The binder covers a broad surface of a DUF559 domain-containing protein from a Flavobacteriales bacterium. This surface comprises a loop near the N-terminus, a helical stretch rich in arginine and lysine, and a glycine-rich loop. The starting design is a helical minibinder of 92 residues. None of the binders was made or assayed, so all structures and binding effects are computed predictions.

Target: MGNYFHGTEMVYDPGKRAFAKELRQRMTRAEVHMWKHALRAGMLKGYGFHRQYPVAGYVADFYCSELSLVIEVDGGIHGIPEQAQHDLVRTKKLEGLGLSVVRFTNERVLFELEQVREELLVLVDRIEKEAGDRSRAIWQDRR

Starting design: MISREEMERFDEYVEEIYDETAGEALRYMRRKRRELGRSGALESPDAFLNFIDDLLYAVEDEIEFGEGISPEELERLKEIAEVLEDFLDSAQ

Here is the predicted structure of the unmutated complex.
């Protein structure tokens, strides 16, 4: 689904396509590495991700609507207090809209990708379990 | 506004492109099309157009990141991207 993350039926927006295409041309080396080796073509348990996707006024490095999941790869200013505060504010806003947010450093993505993949699998399993629990409860109520 | 008949006709074209290319991104999109079809999610024009936009995204991804693509396959993918783009532009 190429729908916006709010889970409502989306009006198709052709301007979003051109904007997103321009943003994808500006991916960092770490973002390219993550995309190519962990996320593209349903590589993470069959879930489709978008790169450089507008979400809630931010541009997410990677977004999966089915999982309500944002993955961010930090741009190298990691450890600066002002940047850490901005990341915290951004994360809280996204989480307030029902999204899960996970961040990895450029170094981890470039040099420890297998550990990154394992963490993503654990996170996706947790998201699936939480969604499955809600679905089973709905079915039980209907019976 | 795109009609049901136009969507069905274009969807027939889309089914053909899955057989013409062997890319991982396109196999993923074929699987997603089947899942969405079973749920009825693609019945609205906006949902169909969003799916075609995602398919264009996958074709462009295969052009950029696909492995082992022959020059002939690359040209075909570029042609497919143009057809998908033209359809999306005309459906407004």
């Amino acid at each position: 689904m190429g729908n916006y993350f709010h889970g409502t039926e989306m009006v198709y927006d052709p301007g979003k396509r051109a904007f997103a295409k321009e943003l994808r041309q500006r991916m960092t080396r770490a973002e390219v590495h993550m995309w190519k080796h962990a996320l593209r073509a349903g590589m993470l348990k069959g879930y489709g991700f978008h790169r450089q996707y507008p979400v809630a006024g931010y541009v997410a490095d990677f977004y999966c609507s089915e999982l309500s999941l944002v993955i961010e790869v930090d741009g190298g200013i990691h450890g600066i207090p002002e940047q850490a505060q901005h990341d915290l504010v951004r994360t809280k806003k996204l989480e307030g809209l029902g999204l899960s947010v996970v961040r990895f450093t450029n170094e981890r993505v470039l040099f420890e990708l297998e550990q990154v993949r394992e963490e993503l699998l654990v996170l996706v399993d947790r998201i699936e379990k939480e969604a499955g629990d809600r679905s089973r409860a709905i079915w039980q109520d209907r019976r | 506004m795109i009609s049901r008949e136009e969507m069905e006709r274009f969807d027939e074209y889309v089914e053909e492109i899955y057989d013409e290319t062997a890319g991982e991104a396109l196999r993923y999109m074929r699987r997603k099309r089947r899942e969405l079809g079973r749920s009825g999610a693609l019945e609205s024009p906006d949902a169909f157009l969003n799916f075609i936009d995602d398919l264009l995204y996958a074709v462009e991804d295969e052009i950029e990141f696909g492995e082992g693509i022959s020059p002939e396959e690359l040209e075909r993918l570029k042609e497919i991207a143009e057809v998908l783009e033209d359809f999306l532009d005309s459906a407004q």

All substitutions are in the binder. Each candidate is built on, and compared with, the working design, the best one up to that point.

## Candidate 1: Y28H/D46E

There is reason to expect that Y28H/D46E weakens binding. Binder Y28, in helix 2, lies against target A41, G42, G46 and G48 and hydrogen-bonds to the G48 backbone, whereas the smaller histidine reaches only G48. In helix 3, E46 gives up the aspartate's contact with target V11 and its hydrogen bond to the Y12 backbone. The salt bridge from binder K32 to target E66 also disappears. The starting design stays.

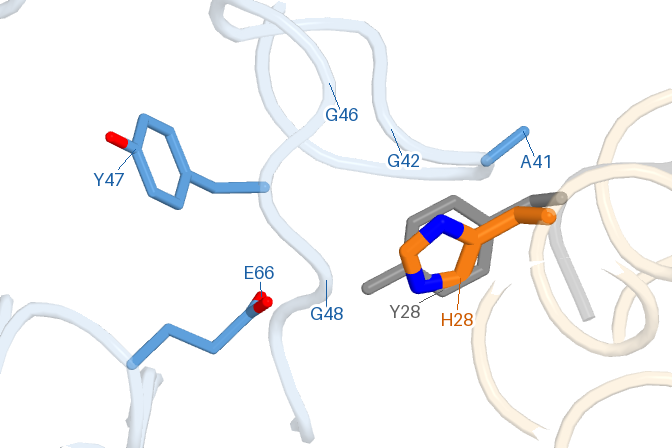
Y28H near target A41, G42, G46 and G48, with the old side chain gray, the new one orange and target residues blue. Throughout, dashed lines are the polar contacts of just the one model drawn; the text goes by what most predictions agree on, which may be fewer bonds.

## Candidate 2: D46E

The predicted annotation for D46E alone is affinity-neutral. The longer side chain again loses the backbone hydrogen bond and only grazes target M10 and Y12. Since this costs little, Y28H probably accounts for the previous decline. D46E is not kept.

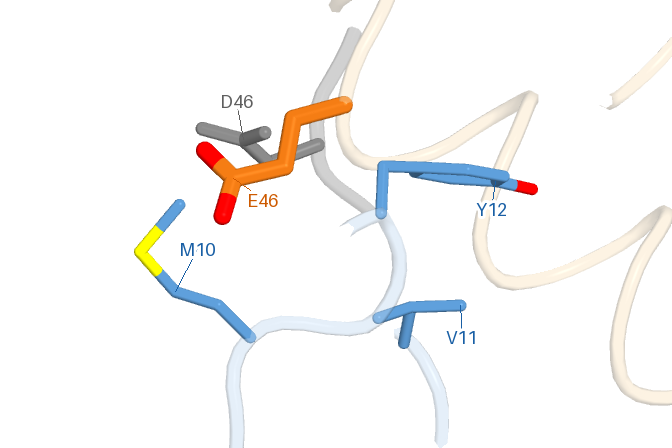
D46E beside target M10, V11 and Y12.

## Candidate 3: Y28F/L36R/N50H

If Y28F/L36R/N50H is introduced, the predicted verdict for binding is severe impairment. Previously, binder N50 in helix 3 hydrogen-bonds to the target M10 backbone, and L36 in helix 2 has no lasting contact. The candidate yields no reliable bound arrangement, so contacts cannot show which substitution is responsible. It is discarded.

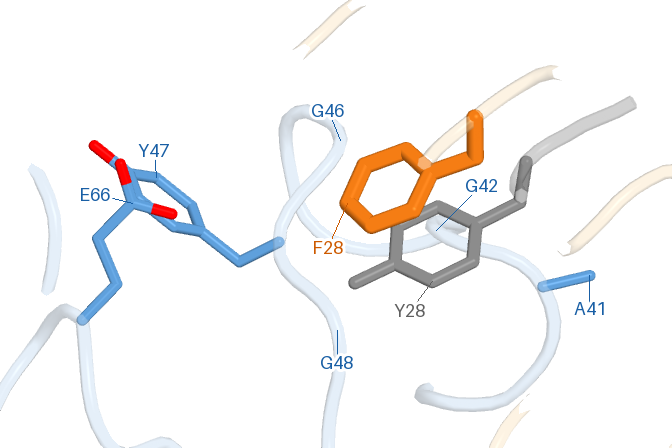
Y28F with target A41, G42 and G46 to G48.

## Candidate 4: Y28F/N50F

Should Y28F/N50F be adopted, the target is expected to be held more tightly. F28 lacks the tyrosine's hydrogen bond but keeps its packing and adds target Y47. F50 trades a backbone hydrogen bond for packing along target E9 to Y12. Both loops plausibly suit a flat, nonpolar ring, although the two contributions cannot be separated. This becomes the working design, and it points to L36R or N50H as the problem in candidate 3.

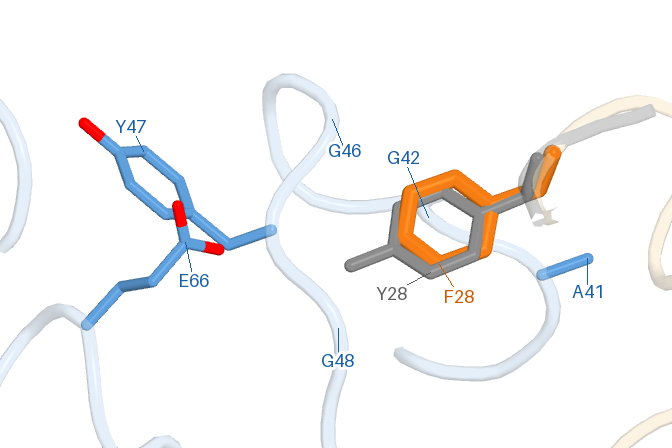
Y28F with the target segments A41 to G42 and G46 to G48.

## Candidate 5: E24W/D53L/L88D

E24W/D53L/L88D is expected to make binding much weaker. In the working design, binder E24 only brushes target R40 and A41, while D53 and L88, the latter in helix 4, both rest on target Y12 and R17. D53 also hydrogen-bonds to Y12. Exchanging the polar and nonpolar roles may disrupt this site, but no dependable complex is obtained to check that. None is retained.

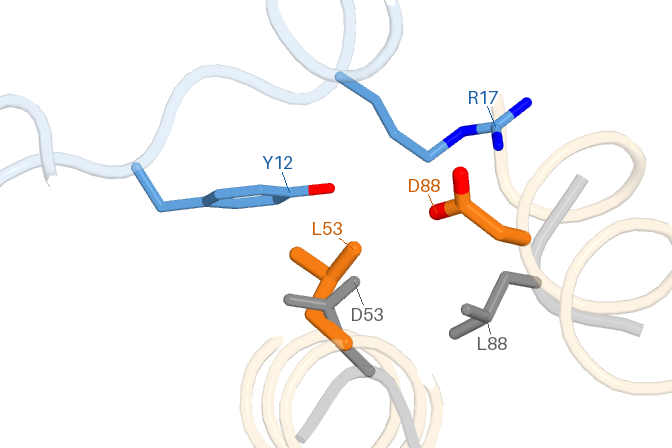
D53L and L88D near target Y12 and R17.

## Candidate 6: D46E/D61E

The computed annotation for D46E/D61E is strongly affinity-reducing. Binder D61, in helix 3, hydrogen-bonds to target W35 and forms salt bridges with R40 and R51; glutamate keeps only packing on W35. E46 again loses its backbone hydrogen bond. D46E was neutral in an earlier background, so D61E is the likelier cause, its extra methylene apparently misplacing the carboxylate. The pair is dropped.

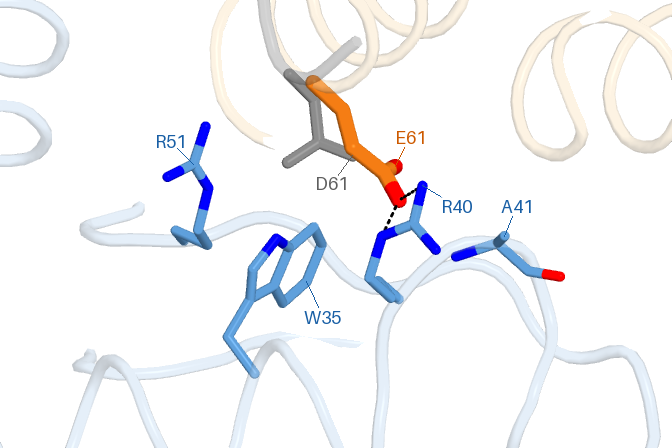
D61E among target W35, R40 and R51.

## Candidate 7: Y57D

If Y57D is introduced, the predicted result is improved binding. The tyrosine, in helix 3, packs against target R24, W35 and H50 and hydrogen-bonds to R51. Aspartate instead forms salt bridges with R24 and R51, while binder D61 and E64 lose theirs to R51. A compact negative charge seems to suit this basic patch better than a ring. Y57D joins the working design.

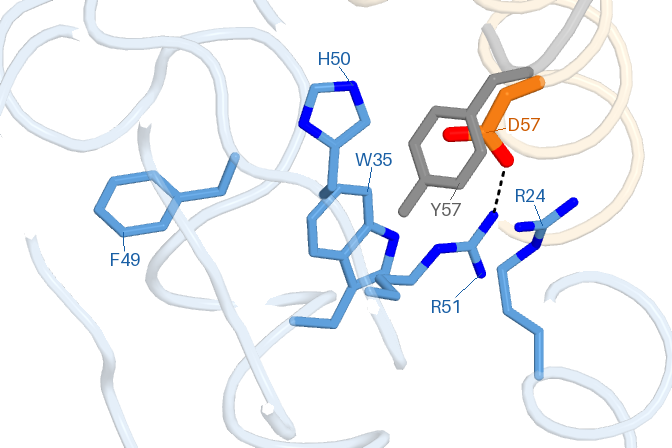
Y57D near target R24, W35, H50 and R51.

## Candidate 8: E24P/R33H

With E24P/R33H adopted, the model has the target held more tightly. Proline gives up a salt bridge to target R40 and makes only marginal contact, and binder position 33, also in helix 2, has no steady partner before or after. Binder D54 gains a hydrogen bond to target Y4, but the contacts do not clearly explain the improvement. Both substitutions are carried forward.

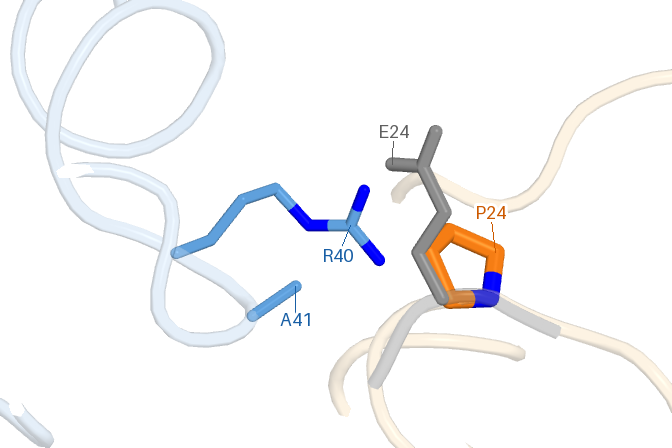
E24P beside target R40 and A41.

## Candidate 9: L36F/F65I

There is reason to expect weaker binding from L36F/F65I. Binder position 36 touches target Y4 with either side chain. In helix 3, F65 spans target V32, W35, K36 and R40, whereas isoleucine reaches only R40. That lost packing is the more evident explanation, though it is not isolated. The working design is unchanged.

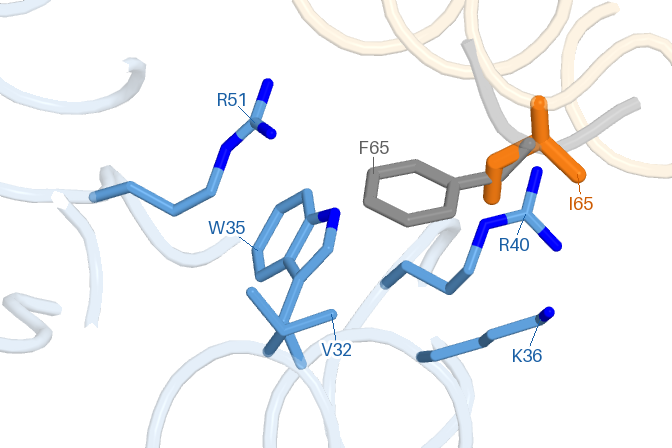
F65I with target V32, W35, K36 and R40.

## Candidate 10: F50H/D54E/D57Y

F50H/D54E/D57Y is annotated, by prediction, as strongly affinity-reducing. Binder H50 still lies along the target's N-terminal loop but loses Y4, H6 and E9. Binder E54 keeps the hydrogen bond to target H50 and loses those to Y4 and H6. Y57 restores ring packing at the expense of two salt bridges, reversing a favorable substitution. All three may contribute, and none is kept.

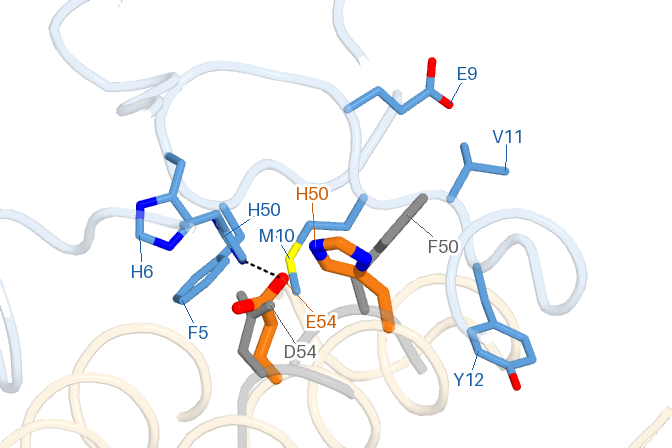
F50H and D54E with target H6, E9 to Y12 and H50.

## Candidate 11: D46N

If D46N is introduced, the predicted verdict is essentially no change in binding. Asparagine preserves the packing on target V11 and the hydrogen bond to the Y12 backbone, and adds one to the M10 backbone. The aspartate's charge thus appears dispensable. D46 remains in the working design.

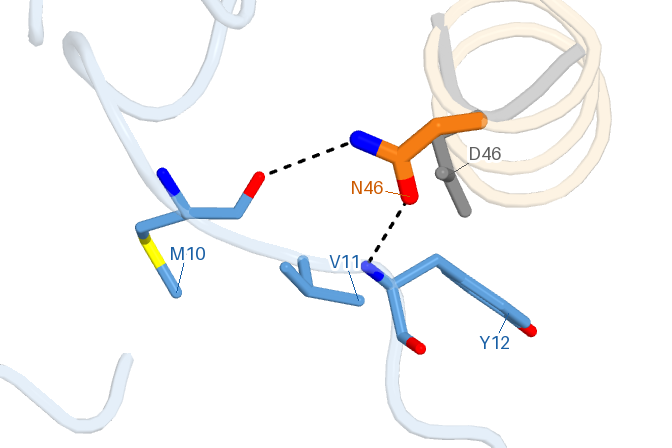
D46N alongside target M10, V11 and Y12.

## Candidate 12: P24S/E60F

Should P24S/E60F be adopted, the target is predicted to be held about equally tightly. Serine gains a hydrogen bond to target R40. In helix 3, F60 replaces salt bridges to target R17, K21 and R24 with packing on K21. Gains and losses may cancel, or neither position may matter much. The pair is set aside.

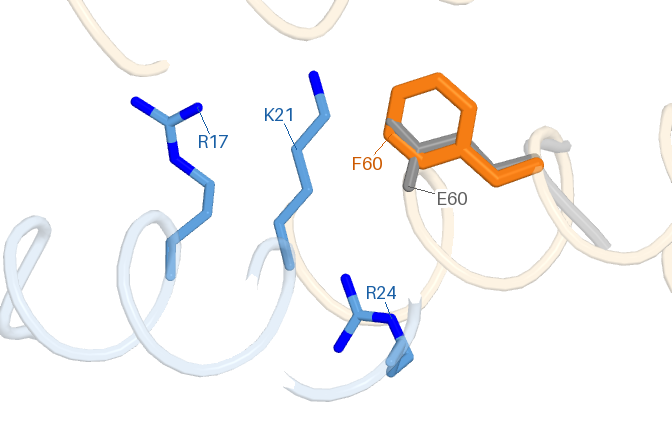
E60F near target R17, K21 and R24.

## Candidate 13: F65W

F65W is expected to make binding weaker. The larger ring keeps target V32, K36 and R40 but loses W35. Isoleucine at this position also lost W35, which suggests that the site favors phenylalanine's shape over bulk or hydrophobicity alone. Binder F65 stays.

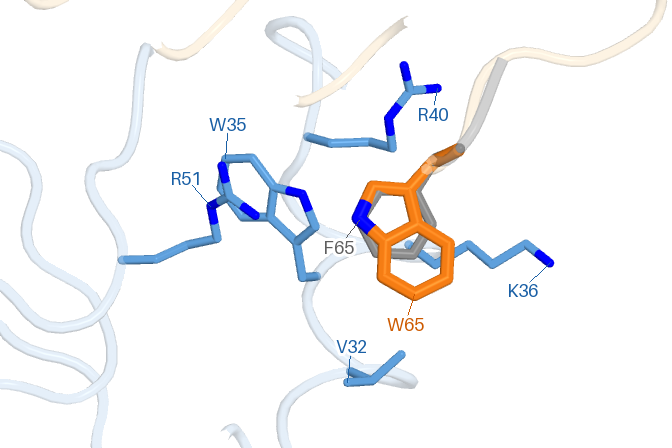
F65W with target V32, W35, K36 and R40.

## Candidate 14: L26I

The modelled annotation for L26I is affinity-neutral. Neither side chain at this helix 2 position has sustained contact with the target. Neighboring binder A25 comes to rest on target A41, without evident benefit. The substitution is not taken up here.

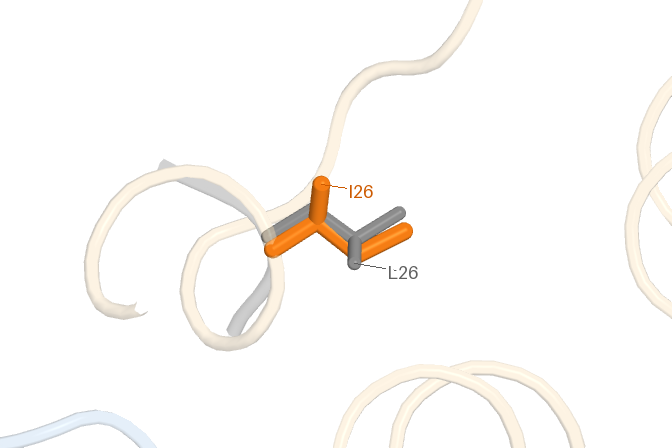
L26I, with no target residue close enough to draw.

## Candidate 15: L26I/D46N/D89E

If L26I/D46N/D89E is introduced, binding is predicted to improve. I26 stays off the target, N46 repeats its backbone hydrogen bonds, and E89 in helix 4 just reaches target P14, where aspartate had no steady contact. Binder D53 gains hydrogen bonds to target Y12 and R17, while D57 loses its salt bridge to R51. L26I and D46N were each neutral alone, so the gain may come from D89E or from the combination. All three enter the working design.

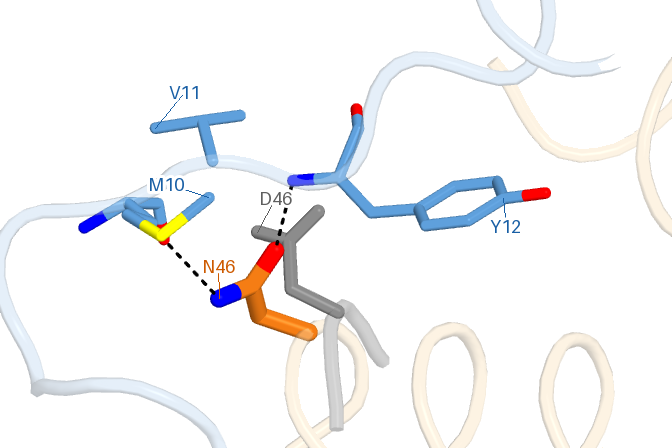
D46N with target M10, V11 and Y12.

## Candidate 16: K32H

Should K32H be adopted, the expected hold on the target is weaker. The lysine, in helix 2, forms a salt bridge with target E66. Histidine is shorter and mostly uncharged, and only skims G46 and E66. Binder L36 and L42 also lose their packing on the target's N-terminal loop, so the cost may extend beyond the ion pair. K32 is retained.

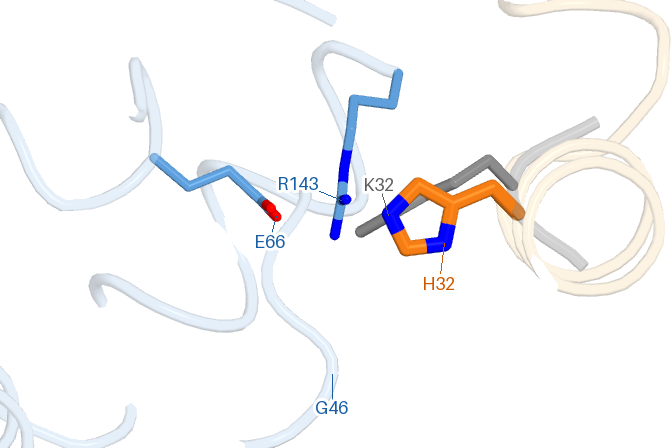
K32H near target G46 and E66.

## Candidate 17: F51K/L88R

There is reason to expect that F51K/L88R greatly weakens binding. In helix 3, K51 abandons the phenylalanine's packing on target Y4. R88 leaves target Y12 and, although it hydrogen-bonds to the P14 backbone, sits close to the like charge of R17. Binder K32 also loses its salt bridge. Lost nonpolar contact and repulsion are both plausible causes, and the pair is rejected.

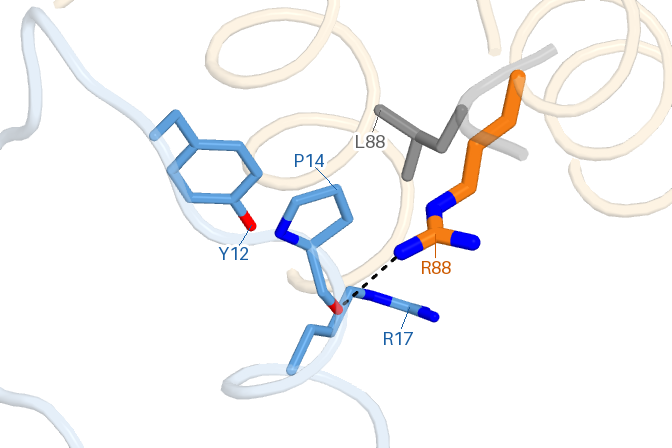
L88R with target Y12, P14 and R17.

## Candidate 18: L42K

The predicted annotation for L42K is affinity-reducing. The leucine, in the loop before helix 3, packs on target F5, whereas lysine finds no stable partner. Binder L36 and A47 lose F5 as well, suggesting that a small hydrophobic cluster comes apart. L42 is kept.

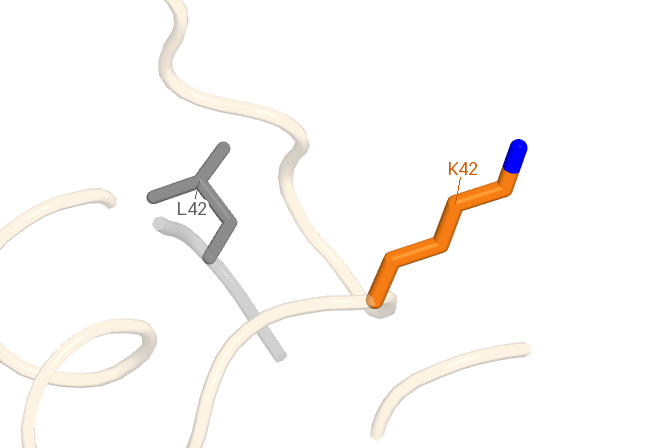
L42K, with the old binder laid onto the new pose and no target residue close enough to draw.

## The final design

Candidate 15 is the best overall. It carries E24P/L26I/Y28F/R33H/D46N/N50F/Y57D/D89E, has a confidently modelled interface and is predicted to bind far better than the starting design.

Final design: MISREEMERFDEYVEEIYDETAGPAIRFMRRKHRELGRSGALESPNAFLFFIDDLLDAVEDEIEFGEGISPEELERLKEIAEVLEDFLESAQ

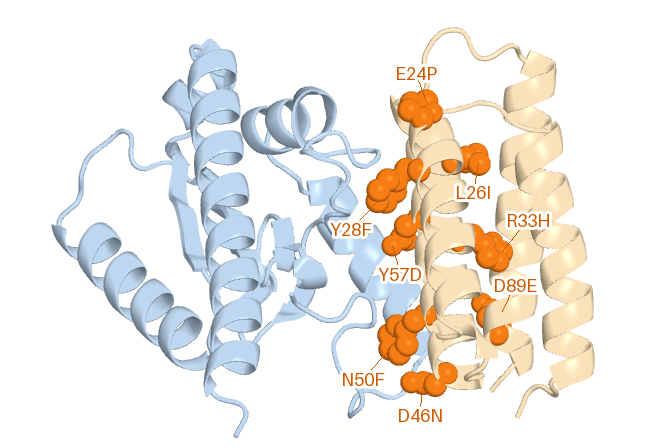
The whole final complex, with the target pale blue, the binder pale orange and side chains that differ from the start as orange spheres.

## What the target wants from a binder

The predictions favor aromatic rings at three binder positions: F28 on the target's glycine-rich loop, F50 along its N-terminal loop, and F65 against V32, W35, K36 and R40. Nonpolar binder residues L36, L42 and F51 cover target Y4 and F5, and L88 covers Y12.

They also favor short acidic side chains along helix 3. Binder D57 faces target R17 and R24, D61 engages W35 and R40, D53 meets Y12 and R17, and D54 bonds to Y4 and H50. Binder K32 supplies a positive charge for target E66. Positions 24, 26, 46 and 60 appear more tolerant.

The predictions disfavor histidine at binder positions 28 and 32, tryptophan at 65, tyrosine at 57 and lysine at 42. With less certainty, because these appear only in combinations, they also argue against histidine at 50, isoleucine at 65, lengthening D54 or D61, and placing charge at 36, 51 or 88.